Editing an antibody Fv against an SCP domain-containing protein

Target, an SCP domain-containing protein from Bacillota: MAELVNAERLAAGLQPLRLDPGLSRVARLKSRDFVTGGYFGHESPTYGSPFEMMKQFGFTYRMAGENIALGHRTPEQVHEAWMNSPGHRSNILNPDFDTIGVGYYEYGWTQMFIQSR

Starting Fv, numbered sequentially along each chain: VH: DVQLQESGPSLVKPSQTLSLTCSVTGDSISSDDWSWIRKFPGNRLEYMGYVLITGKPIYNPSLKSRISITRDTSKNQYYLDLNSVTTEDTATYYCANLDLDYWGQGTLVTVSA VL: DIVLTQSPATLSVTPGNSVSLSCRASQSVGAVLHWYQQKSHESPRLLIKAADTLESGIPSRFSGSGSGTDFTLSINSVETEDFGMYFCQQRRNRLSTFGGGTKLEIK

Modelled complex:
Amino acid sequence: MAELVNAERLAAGLQPLRLDPGLSRVARLKSRDFVTGGYFGHESPTYGSPFEMMKQFGFTYRMAGENIALGHRTPEQVHEAWMNSPGHRSNILNPDFDTIGVGYYEYGWTQMFIQSR
Amino acid sequence: DVQLQESGPSLVKPSQTLSLTCSVTGDSISSDDWSWIRKFPGNRLEYMGYVLITGKPIYNPSLKSRISITRDTSKNQYYLDLNSVTTEDTATYYCANLDLDYWGQGTLVTVSA
Amino acid sequence: DIVLTQSPATLSVTPGNSVSLSCRASQSVGAVLHWYQQKSHESPRLLIKAADTLESGIPSRFSGSGSGTDFTLSINSVETEDFGMYFCQQRRNRLSTFGGGTKLEIK
Repeated sequence: MAELVNAERLAAGLQPLRLDPGLSRVARLKSRDFVTGGYFGHESPTYGSPFEMMKQFGFTYRMAGENIALGHRTPEQVHEAWMNSPGHRSNILNPDFDTIGVGYYEYGWTQMFIQSR
Repeated sequence: DVQLQESGPSLVKPSQTLSLTCSVTGDSISSDDWSWIRKFPGNRLEYMGYVLITGKPIYNPSLKSRISITRDTSKNQYYLDLNSVTTEDTATYYCANLDLDYWGQGTLVTVSA
Repeated sequence: DIVLTQSPATLSVTPGNSVSLSCRASQSVGAVLHWYQQKSHESPRLLIKAADTLESGIPSRFSGSGSGTDFTLSINSVETEDFGMYFCQQRRNRLSTFGGGTKLEIK
């Protein structure tokens, strides 16, 4: 959840990310895509890369990132798993991101991060 | 409060094309993926296919060259065309979103000479 | 194709008793299995999504469990409005399939 991300960022001395409702819709579509699409990965057979997907849905950015997970039952479980993964943690704690979208679909979890400037 | 409503003929002759319209209110059809499902006599359900938010259709392989699902975003409608029908295509046809939490009322289509 | 086999085909129950309905997949679907109710002359109604998540507005007497290939829909203390058809559905690999259904009827 965005609140858990922002608690981590504040504890690390970083600015909180703005939760964007539109980017969160894109993140939910990503979760639905890999849950129903029989794959788990950043590259979607329908939407392409996370970068292509965000652009397709009208987002512009200087930098972007994505965290995905499948199977965790609660936001707290998935957040702990991401924070225990250096690659995922580096997205959550990236000082250059200013915006987050969060998506959930049937135990599929997606975070999308952008630097909007 | 998304609502879906099927419309089209209730009787189609064998070898003709079955054409149905789904009218959607309460949301834009460009915001989701949209499905066609049918229920045969004897209560068997078949997922016929869907049209993605991008406009690309995904079809059940058993219907492959006979089926077409299209949409018109300006009318907020999407369509089913099923070619070369036989009496085995007699069913109640439903439109629904991909998640199947919003369904139309269903329309019975009989294929009979 | 993933075949879903529902059992029993018909289940007779006295209101107030509890029942379990089985759905078995021919290969693993993970948790991407859903349960629907269809009463006579009505559209199907989503009950349980992702094996065990109760859809909003569905009574708490309904519950789902299972993963992989074996799934169960449970109804505690069946009420008269619960009689009808129950279907499982999987949506793995974009091609969705339904089980053959279980008819829940009054004993």

All structures and outcomes here were predicted by computation and judged at the interface, not measured.

1. The first design put tyrosine in place of heavy-chain Asp99 and light-chain Arg92, and lysine in place of light-chain Arg94. On the target, Asp99 had engaged Arg28, Arg32 and Tyr105, Arg92 had brushed the region around Thr36, and Arg94 had contacted Asp33, Thr36, Gly37 and Thr46. The edits were predicted to render the binder less potent at binding than the starting Fv, which remained the current lead. No reliable complex emerged, possibly because the aspartate's salt bridges were lost.

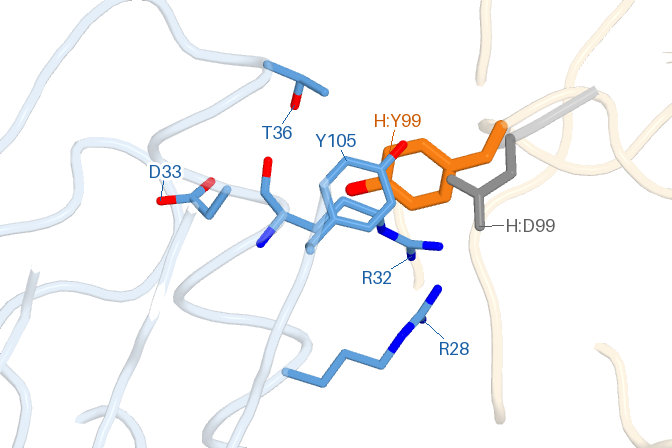
Tyrosine (orange) in place of heavy-chain Asp99 (gray), overlaid on the earlier pose, with target Arg28, Arg32 and Tyr105 (blue). Throughout, dashed lines are the polar contacts of just the one model drawn; the description keeps to bonds found in a majority of the models.

2. This design put isoleucine in place of heavy-chain Ser31, lysine in place of light-chain Arg91 and arginine in place of light-chain Asn93. The originals had, respectively, grazed target Arg25, bonded to target Tyr105 and Glu106, and paired backbones with target Thr36. Interaction was predicted to be disfavoured relative to the current lead. The binding geometry was uncertain, leaving the cause open.

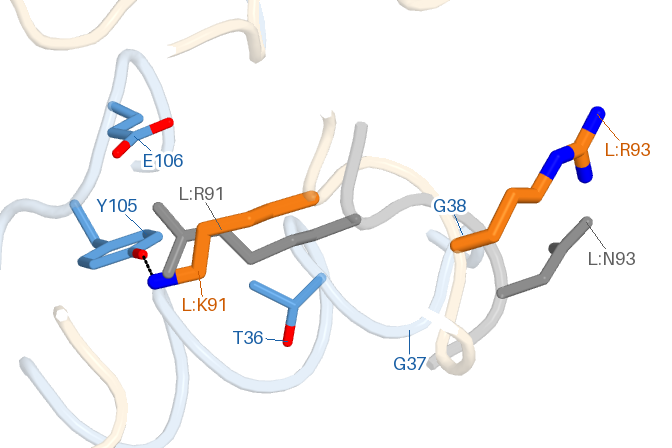
Lysine and arginine in place of light-chain Arg91 and Asn93, near target Thr36, Tyr105 and Glu106.

3. The light chain received aspartate in place of Gly30, histidine in place of Ala31 and valine in place of Glu55, none of which had touched the target consistently. The modelled binder held on far more tightly and became the current lead. The histidine packed against target Leu70 and Tyr107 and hydrogen-bonded to the backbone of target Glu106. Its larger, polar ring plausibly reached a surface that alanine could not, though the other edits, still without stable contacts, may have contributed.

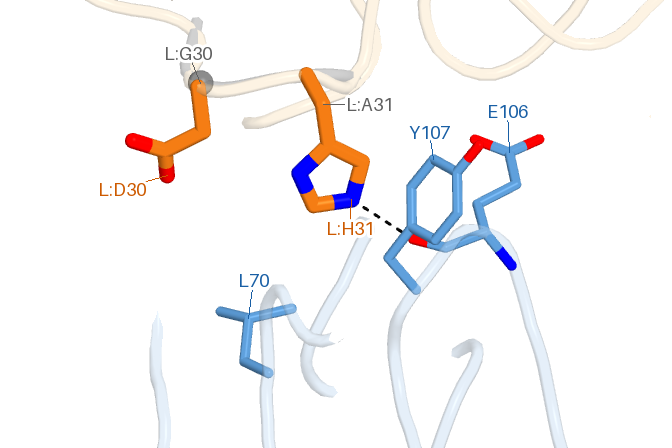
Histidine and aspartate in place of light-chain Ala31 and Gly30, with target Leu70, Glu106 and Tyr107.

4. Next came threonine in place of heavy-chain Asp33, leucine in place of light-chain Val32 and arginine in place of light-chain Lys49. The aspartate had salt-bridged target Arg32, the valine had rested against target Val35, and the framework lysine had skimmed target Glu106. Predicted binding was far less potent than the current lead's. The Fv could not be placed reliably, perhaps owing to the lost charge or crowding by leucine.

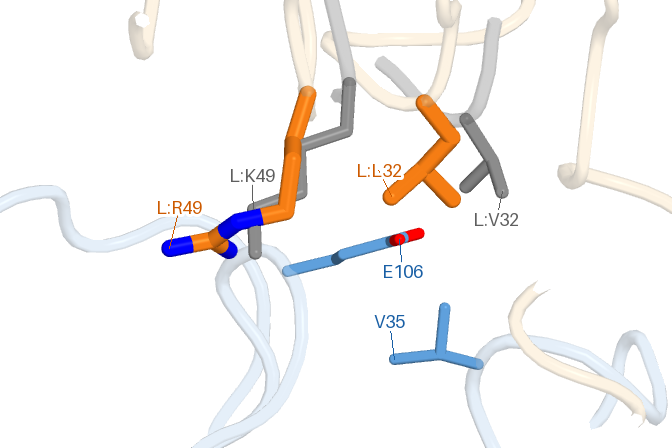
Leucine and arginine in place of light-chain Val32 and Lys49, near target Val35 and Glu106.

5. The sole edit was asparagine in place of light-chain Arg94, which had paired backbones with target Thr36 and packed against target Gly37. Under this variant, computed interaction was strongly disfavoured relative to the current lead. The backbone hydrogen bond survived but the packing did not, suggesting that arginine's reach, or perhaps its charge, mattered in CDR-L3.

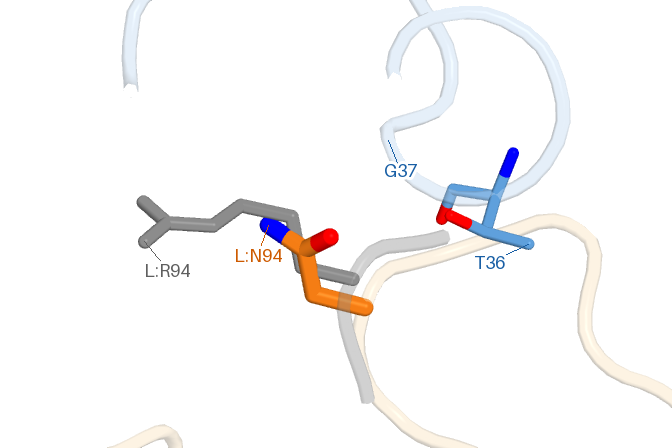
Asparagine in place of light-chain Arg94, beside target Thr36 and Gly37.

6. This design carried proline in place of heavy-chain Ile53, phenylalanine in place of heavy-chain Lys56 and alanine in place of light-chain His31. The isoleucine had packed against target Tyr47 and Phe57, the lysine had lacked a regular partner, and the histidine had contacted target Leu70, Glu106 and Tyr107. The binder was expected to hold on far more loosely than the current lead. No dependable structure resulted, so lost packing was only a possible explanation.

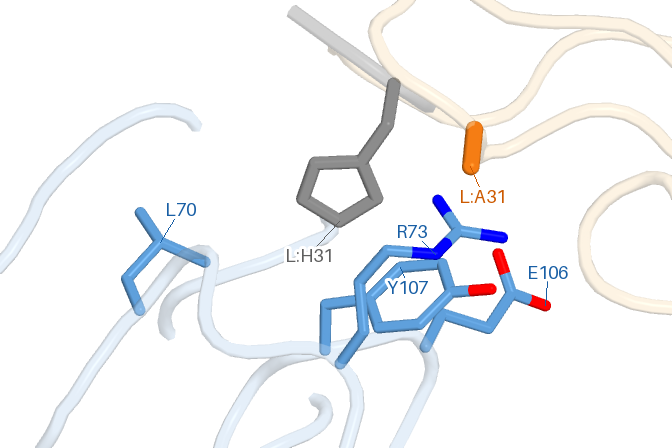
Alanine in place of light-chain His31, with target Leu70, Glu106 and Tyr107.

7. Threonine went in place of heavy-chain Asp32, a CDR-H1 residue salt-bridged to target Arg32. The edit was predicted to render binding less potent than the current lead's. Threonine offered that arginine only a hydrogen bond, heavy-chain Asp99 lost its own bridge to it, and some packing elsewhere disappeared. A neutral hydroxyl apparently could not replace the negative charge.

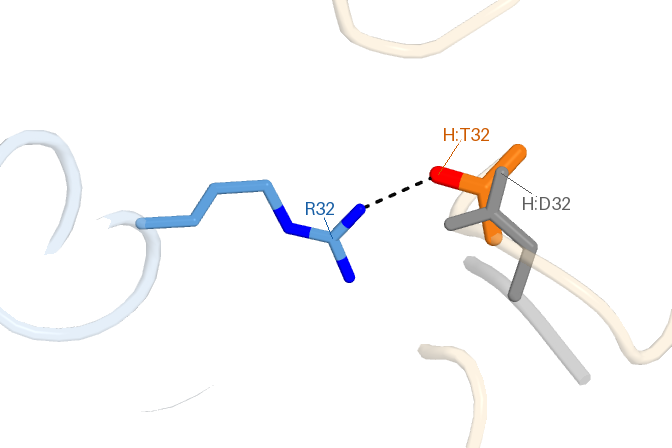
Threonine in place of heavy-chain Asp32, beside target Arg32.

8. The light chain took tyrosine in place of His31, tryptophan in place of Val32 and leucine in place of Asn93. The histidine had contacted target Leu70, Glu106 and Tyr107, the valine target Val35, and the asparagine, faintly, target Thr36 and Gly38. Modelled interaction was heavily disfavoured compared with the current lead. No trustworthy arrangement was found, and adjacent bulky rings may have overfilled the space beside CDR-L1.

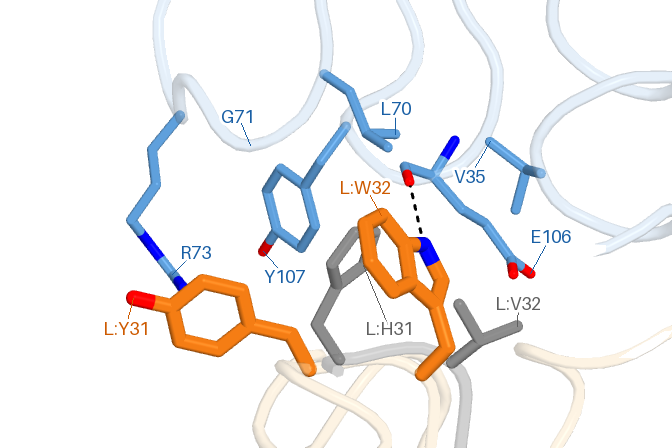
Tyrosine and tryptophan in place of light-chain His31 and Val32, near target Val35, Leu70 and Tyr107.

9. The light-chain edits were glycine in place of His31 and serine in place of both Asp52 and Asn93. The aspartate had salt-bridged target Arg73 and hydrogen-bonded target Tyr107, and the others had the contacts just described. The binder was predicted to hold on about as tightly as the current lead, which was kept. Little contact remained at the edited positions, but light-chain Val32 gained packing against target Glu106, and light-chain Ala50 a backbone hydrogen bond to target Tyr107. These gains may have compensated, so neither the histidine nor the aspartate appeared indispensable.

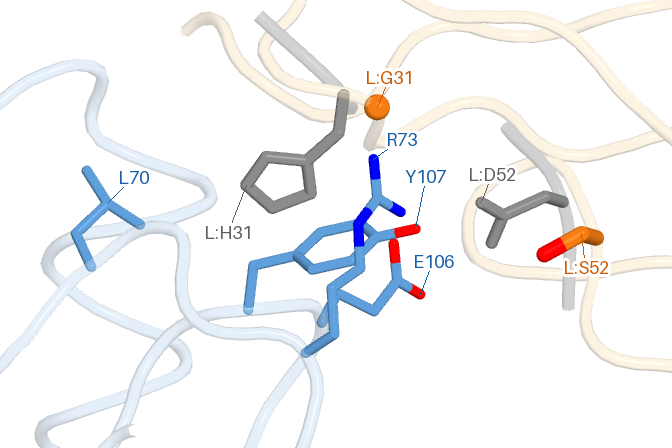
Glycine and serine in place of light-chain His31 and Asp52, with target Leu70, Arg73 and Tyr107.

10. This design put tyrosine in place of heavy-chain Leu52, leucine in place of light-chain Asp52 and tryptophan in place of light-chain Arg91. On the target, Leu52 had touched Thr46, Asp52 had bonded to Arg73 and Tyr107, and Arg91 had engaged Thr36, Tyr105 and Glu106. Computed binding was far less potent than the current lead's. The complex was unresolved, with added bulk and lost salt bridges both plausible causes.

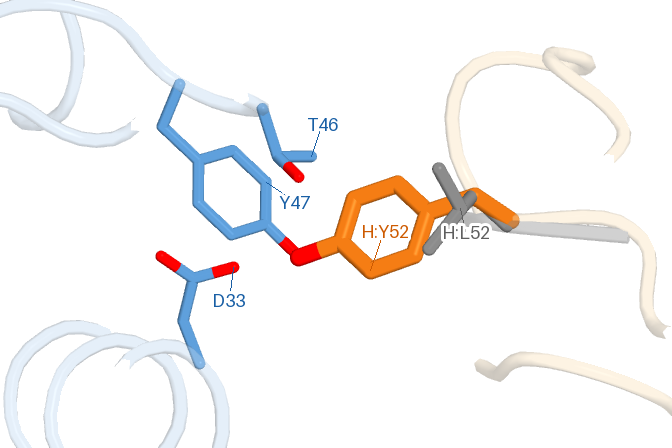
Tyrosine in place of heavy-chain Leu52, overlaid on the earlier pose, near target Asp33, Thr46 and Tyr47.

11. Phenylalanine went in place of heavy-chain Leu98, which had packed against target Arg32 from CDR-H3. Interaction was predicted to be favoured, and this design became the current lead. The ring kept that contact and also reached target Thr36. Its broader face probably covered the helix better, outweighing lost contacts between light-chain His34 and target Glu106, and between light-chain Arg91 and target Tyr105.

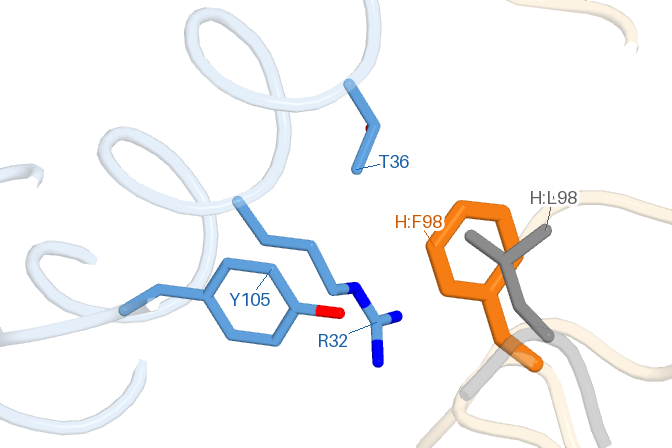
Phenylalanine in place of heavy-chain Leu98, with target Arg32, Thr36 and Tyr105.

12. Isoleucine went in place of both heavy-chain Thr54 and light-chain Thr53, and aspartate in place of light-chain His34. All had made glancing contacts: Thr54 with target Tyr47 and Gln56, Thr53 with target Tyr107, and His34 with target Glu106. The modelled binder held on more tightly and became the current lead. The isoleucines packed against target Tyr47 and Tyr107 respectively, while light-chain His31 regained target Leu70 and light-chain Arg91 its bonds to target Tyr105 and Glu106. Hydrophobic packing and these recovered contacts likely outweighed the aspartate's like charge near that glutamate.

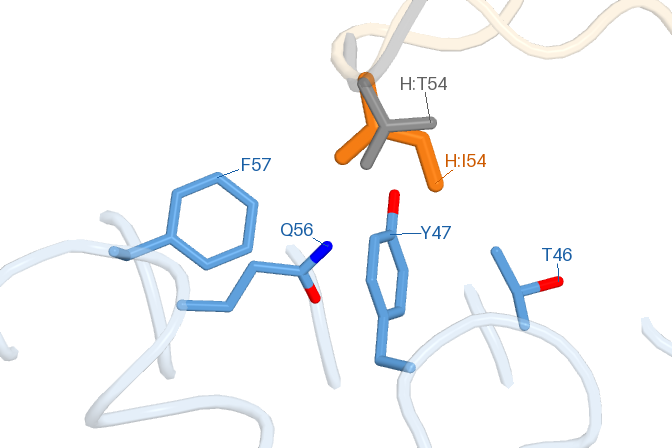
Isoleucine in place of heavy-chain Thr54, near target Tyr47, Gln56 and Phe57.

13. Leucine went in place of heavy-chain Asp32, Ile53 and Phe98. The aspartate had salt-bridged target Arg32, the isoleucine had touched target Phe57, and the phenylalanine had covered target Arg32 and Thr36. The edits were expected to render binding far less potent than the current lead's. Leu53 added target Leu29, but the other leucines made no lasting contact, and heavy-chain Asp99 lost its bridge to target Arg28. Stripping partners from target Arg32 was the likely cost, consistent with designs 7 and 11.

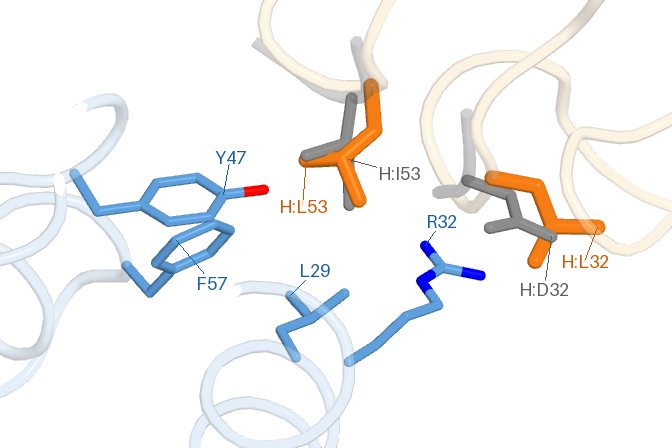
Leucine in place of heavy-chain Asp32 and Ile53, with target Leu29, Arg32 and Phe57.

14. This design had leucine in place of heavy-chain Ile53, serine in place of heavy-chain Asp99 and glutamine in place of light-chain Arg91. The isoleucine had touched target Phe57, the aspartate had bridged target Arg28 and Arg32, and the arginine had bridged target Glu106. Predicted interaction was disfavoured relative to the current lead. Leucine again added target Leu29, serine kept a hydrogen bond to target Tyr105, and glutamine still touched target Thr36. The missing salt bridges probably explained the decline.

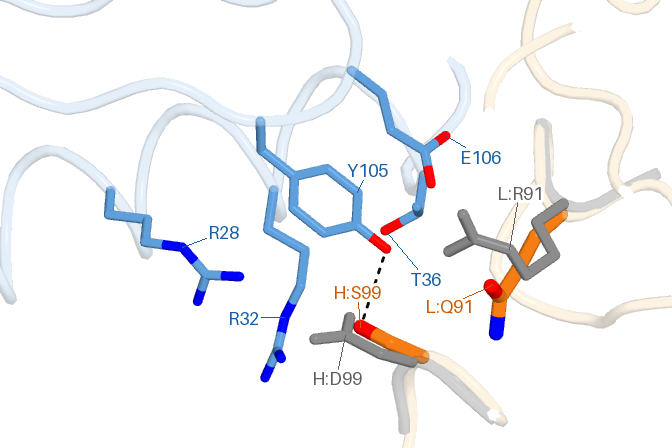
Glutamine in place of light-chain Arg91 and serine in place of heavy-chain Asp99, near target Arg28, Arg32 and Glu106.

15. The edits were glutamate in place of heavy-chain Asp33, methionine in place of heavy-chain Ile53 and histidine in place of light-chain Lys49. The originals had contacted target Arg32, Phe57 and Glu106, respectively. The binder was computed to hold on more loosely than the current lead. Those contacts persisted, joined by hydrogen bonds to target Tyr47 and Glu106 and packing against target Leu29, so the contacts did not explain the result.

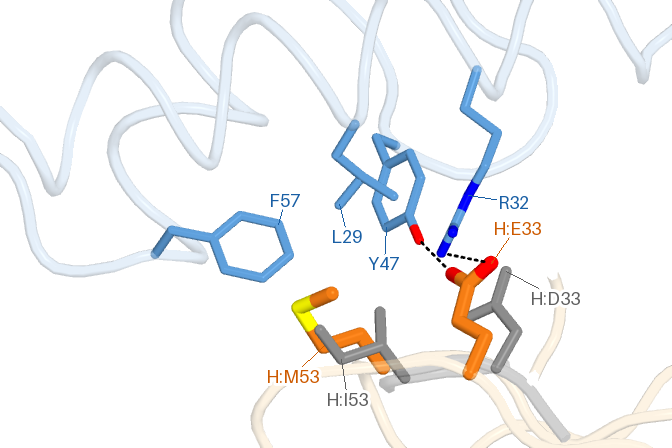
Glutamate and methionine in place of heavy-chain Asp33 and Ile53, with target Leu29, Arg32, Tyr47 and Phe57.

16. Phenylalanine went in place of heavy-chain Leu52, and glutamate in place of both heavy-chain Asp99 and light-chain Arg91. The leucine had touched target Thr46, the aspartate had bridged target Arg28 and Arg32, and the arginine target Glu106. Predicted binding was far less potent than the current lead's. The heavy-chain replacements kept those contacts, but light-chain Glu91 set a negative charge beside target Glu106. Repulsion was a likely cause, even though light-chain Lys49 now bridged that target residue.

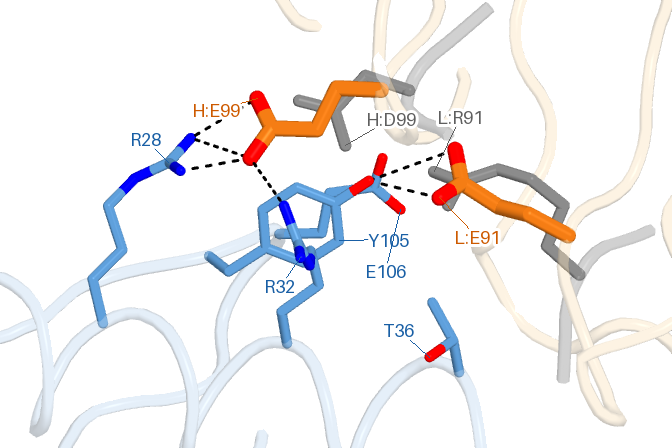
Glutamate in place of heavy-chain Asp99 and light-chain Arg91, near target Arg28, Arg32, Tyr105 and Glu106.

17. The heavy chain received tyrosine in place of Asp33 and Asp99, and glutamate in place of Phe98. All had contacted target Arg32, with Asp99 also bridging target Arg28. Computed interaction was strongly disfavoured relative to the current lead. The tyrosines packed against target Arg32 and Tyr105, and one hydrogen-bonded target Arg28, but neither could form salt bridges. Glu98 bridged target Arg32 while lying near target Glu106, so the relocated charge was probably a poor substitute.

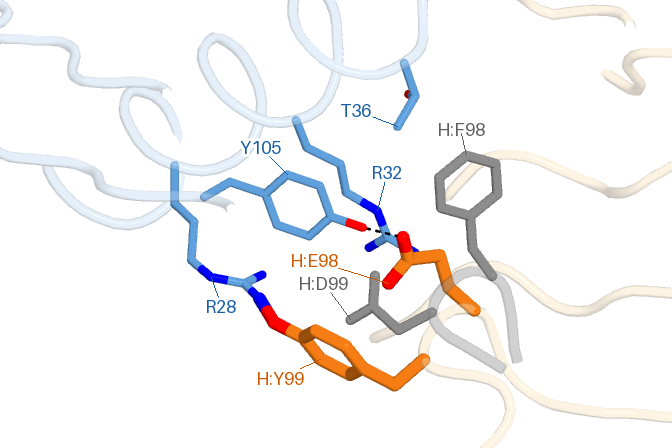
Tyrosine and glutamate in place of heavy-chain Asp99 and Phe98, with target Arg28, Arg32 and Tyr105.

The best overall was design 12, which also carried the edits of designs 3 and 11 and was predicted to bind far better than the starting Fv.

Its sequence: VH: DVQLQESGPSLVKPSQTLSLTCSVTGDSISSDDWSWIRKFPGNRLEYMGYVLIIGKPIYNPSLKSRISITRDTSKNQYYLDLNSVTTEDTATYYCANFDLDYWGQGTLVTVSA VL: DIVLTQSPATLSVTPGNSVSLSCRASQSVDHVLDWYQQKSHESPRLLIKAADILVSGIPSRFSGSGSGTDFTLSINSVETEDFGMYFCQQRRNRLSTFGGGTKLEIK

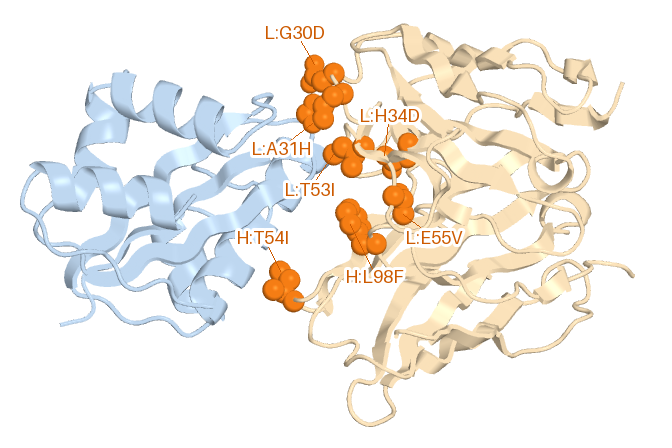
The final complex, with the target pale blue, the binder pale orange and the side chains changed from the start as orange spheres.

The predictions favoured acidic side chains facing the target's helical arginines: aspartate at heavy-chain 32, 33 and 99 around target Arg32, with the last also reaching target Arg28. Beside them, phenylalanine was preferred to leucine at heavy-chain 98. They also favoured arginine at light-chain 91, opposite target Glu106, and at light-chain 94, against target Gly37. Only heavy-chain 32 and 98 and light-chain 94 were tested alone.

Around this charged core, the favoured designs placed aliphatic side chains at heavy-chain 52 to 54 against target Thr46, Phe57 and Tyr47, valine at light-chain 32 against target Val35, and isoleucine at light-chain 53 against target Tyr107. Histidine suited light-chain 31, although glycine was tolerated alongside other edits.

The predictions argued against neutralising the heavy-chain aspartates, reversing the charge at light-chain 91, shortening light-chain Arg94 to asparagine and, less certainly, enlarging light-chain Val32. Extra contacts alone did not guarantee better predicted binding, and the gains came where packing was added with the central salt bridges intact.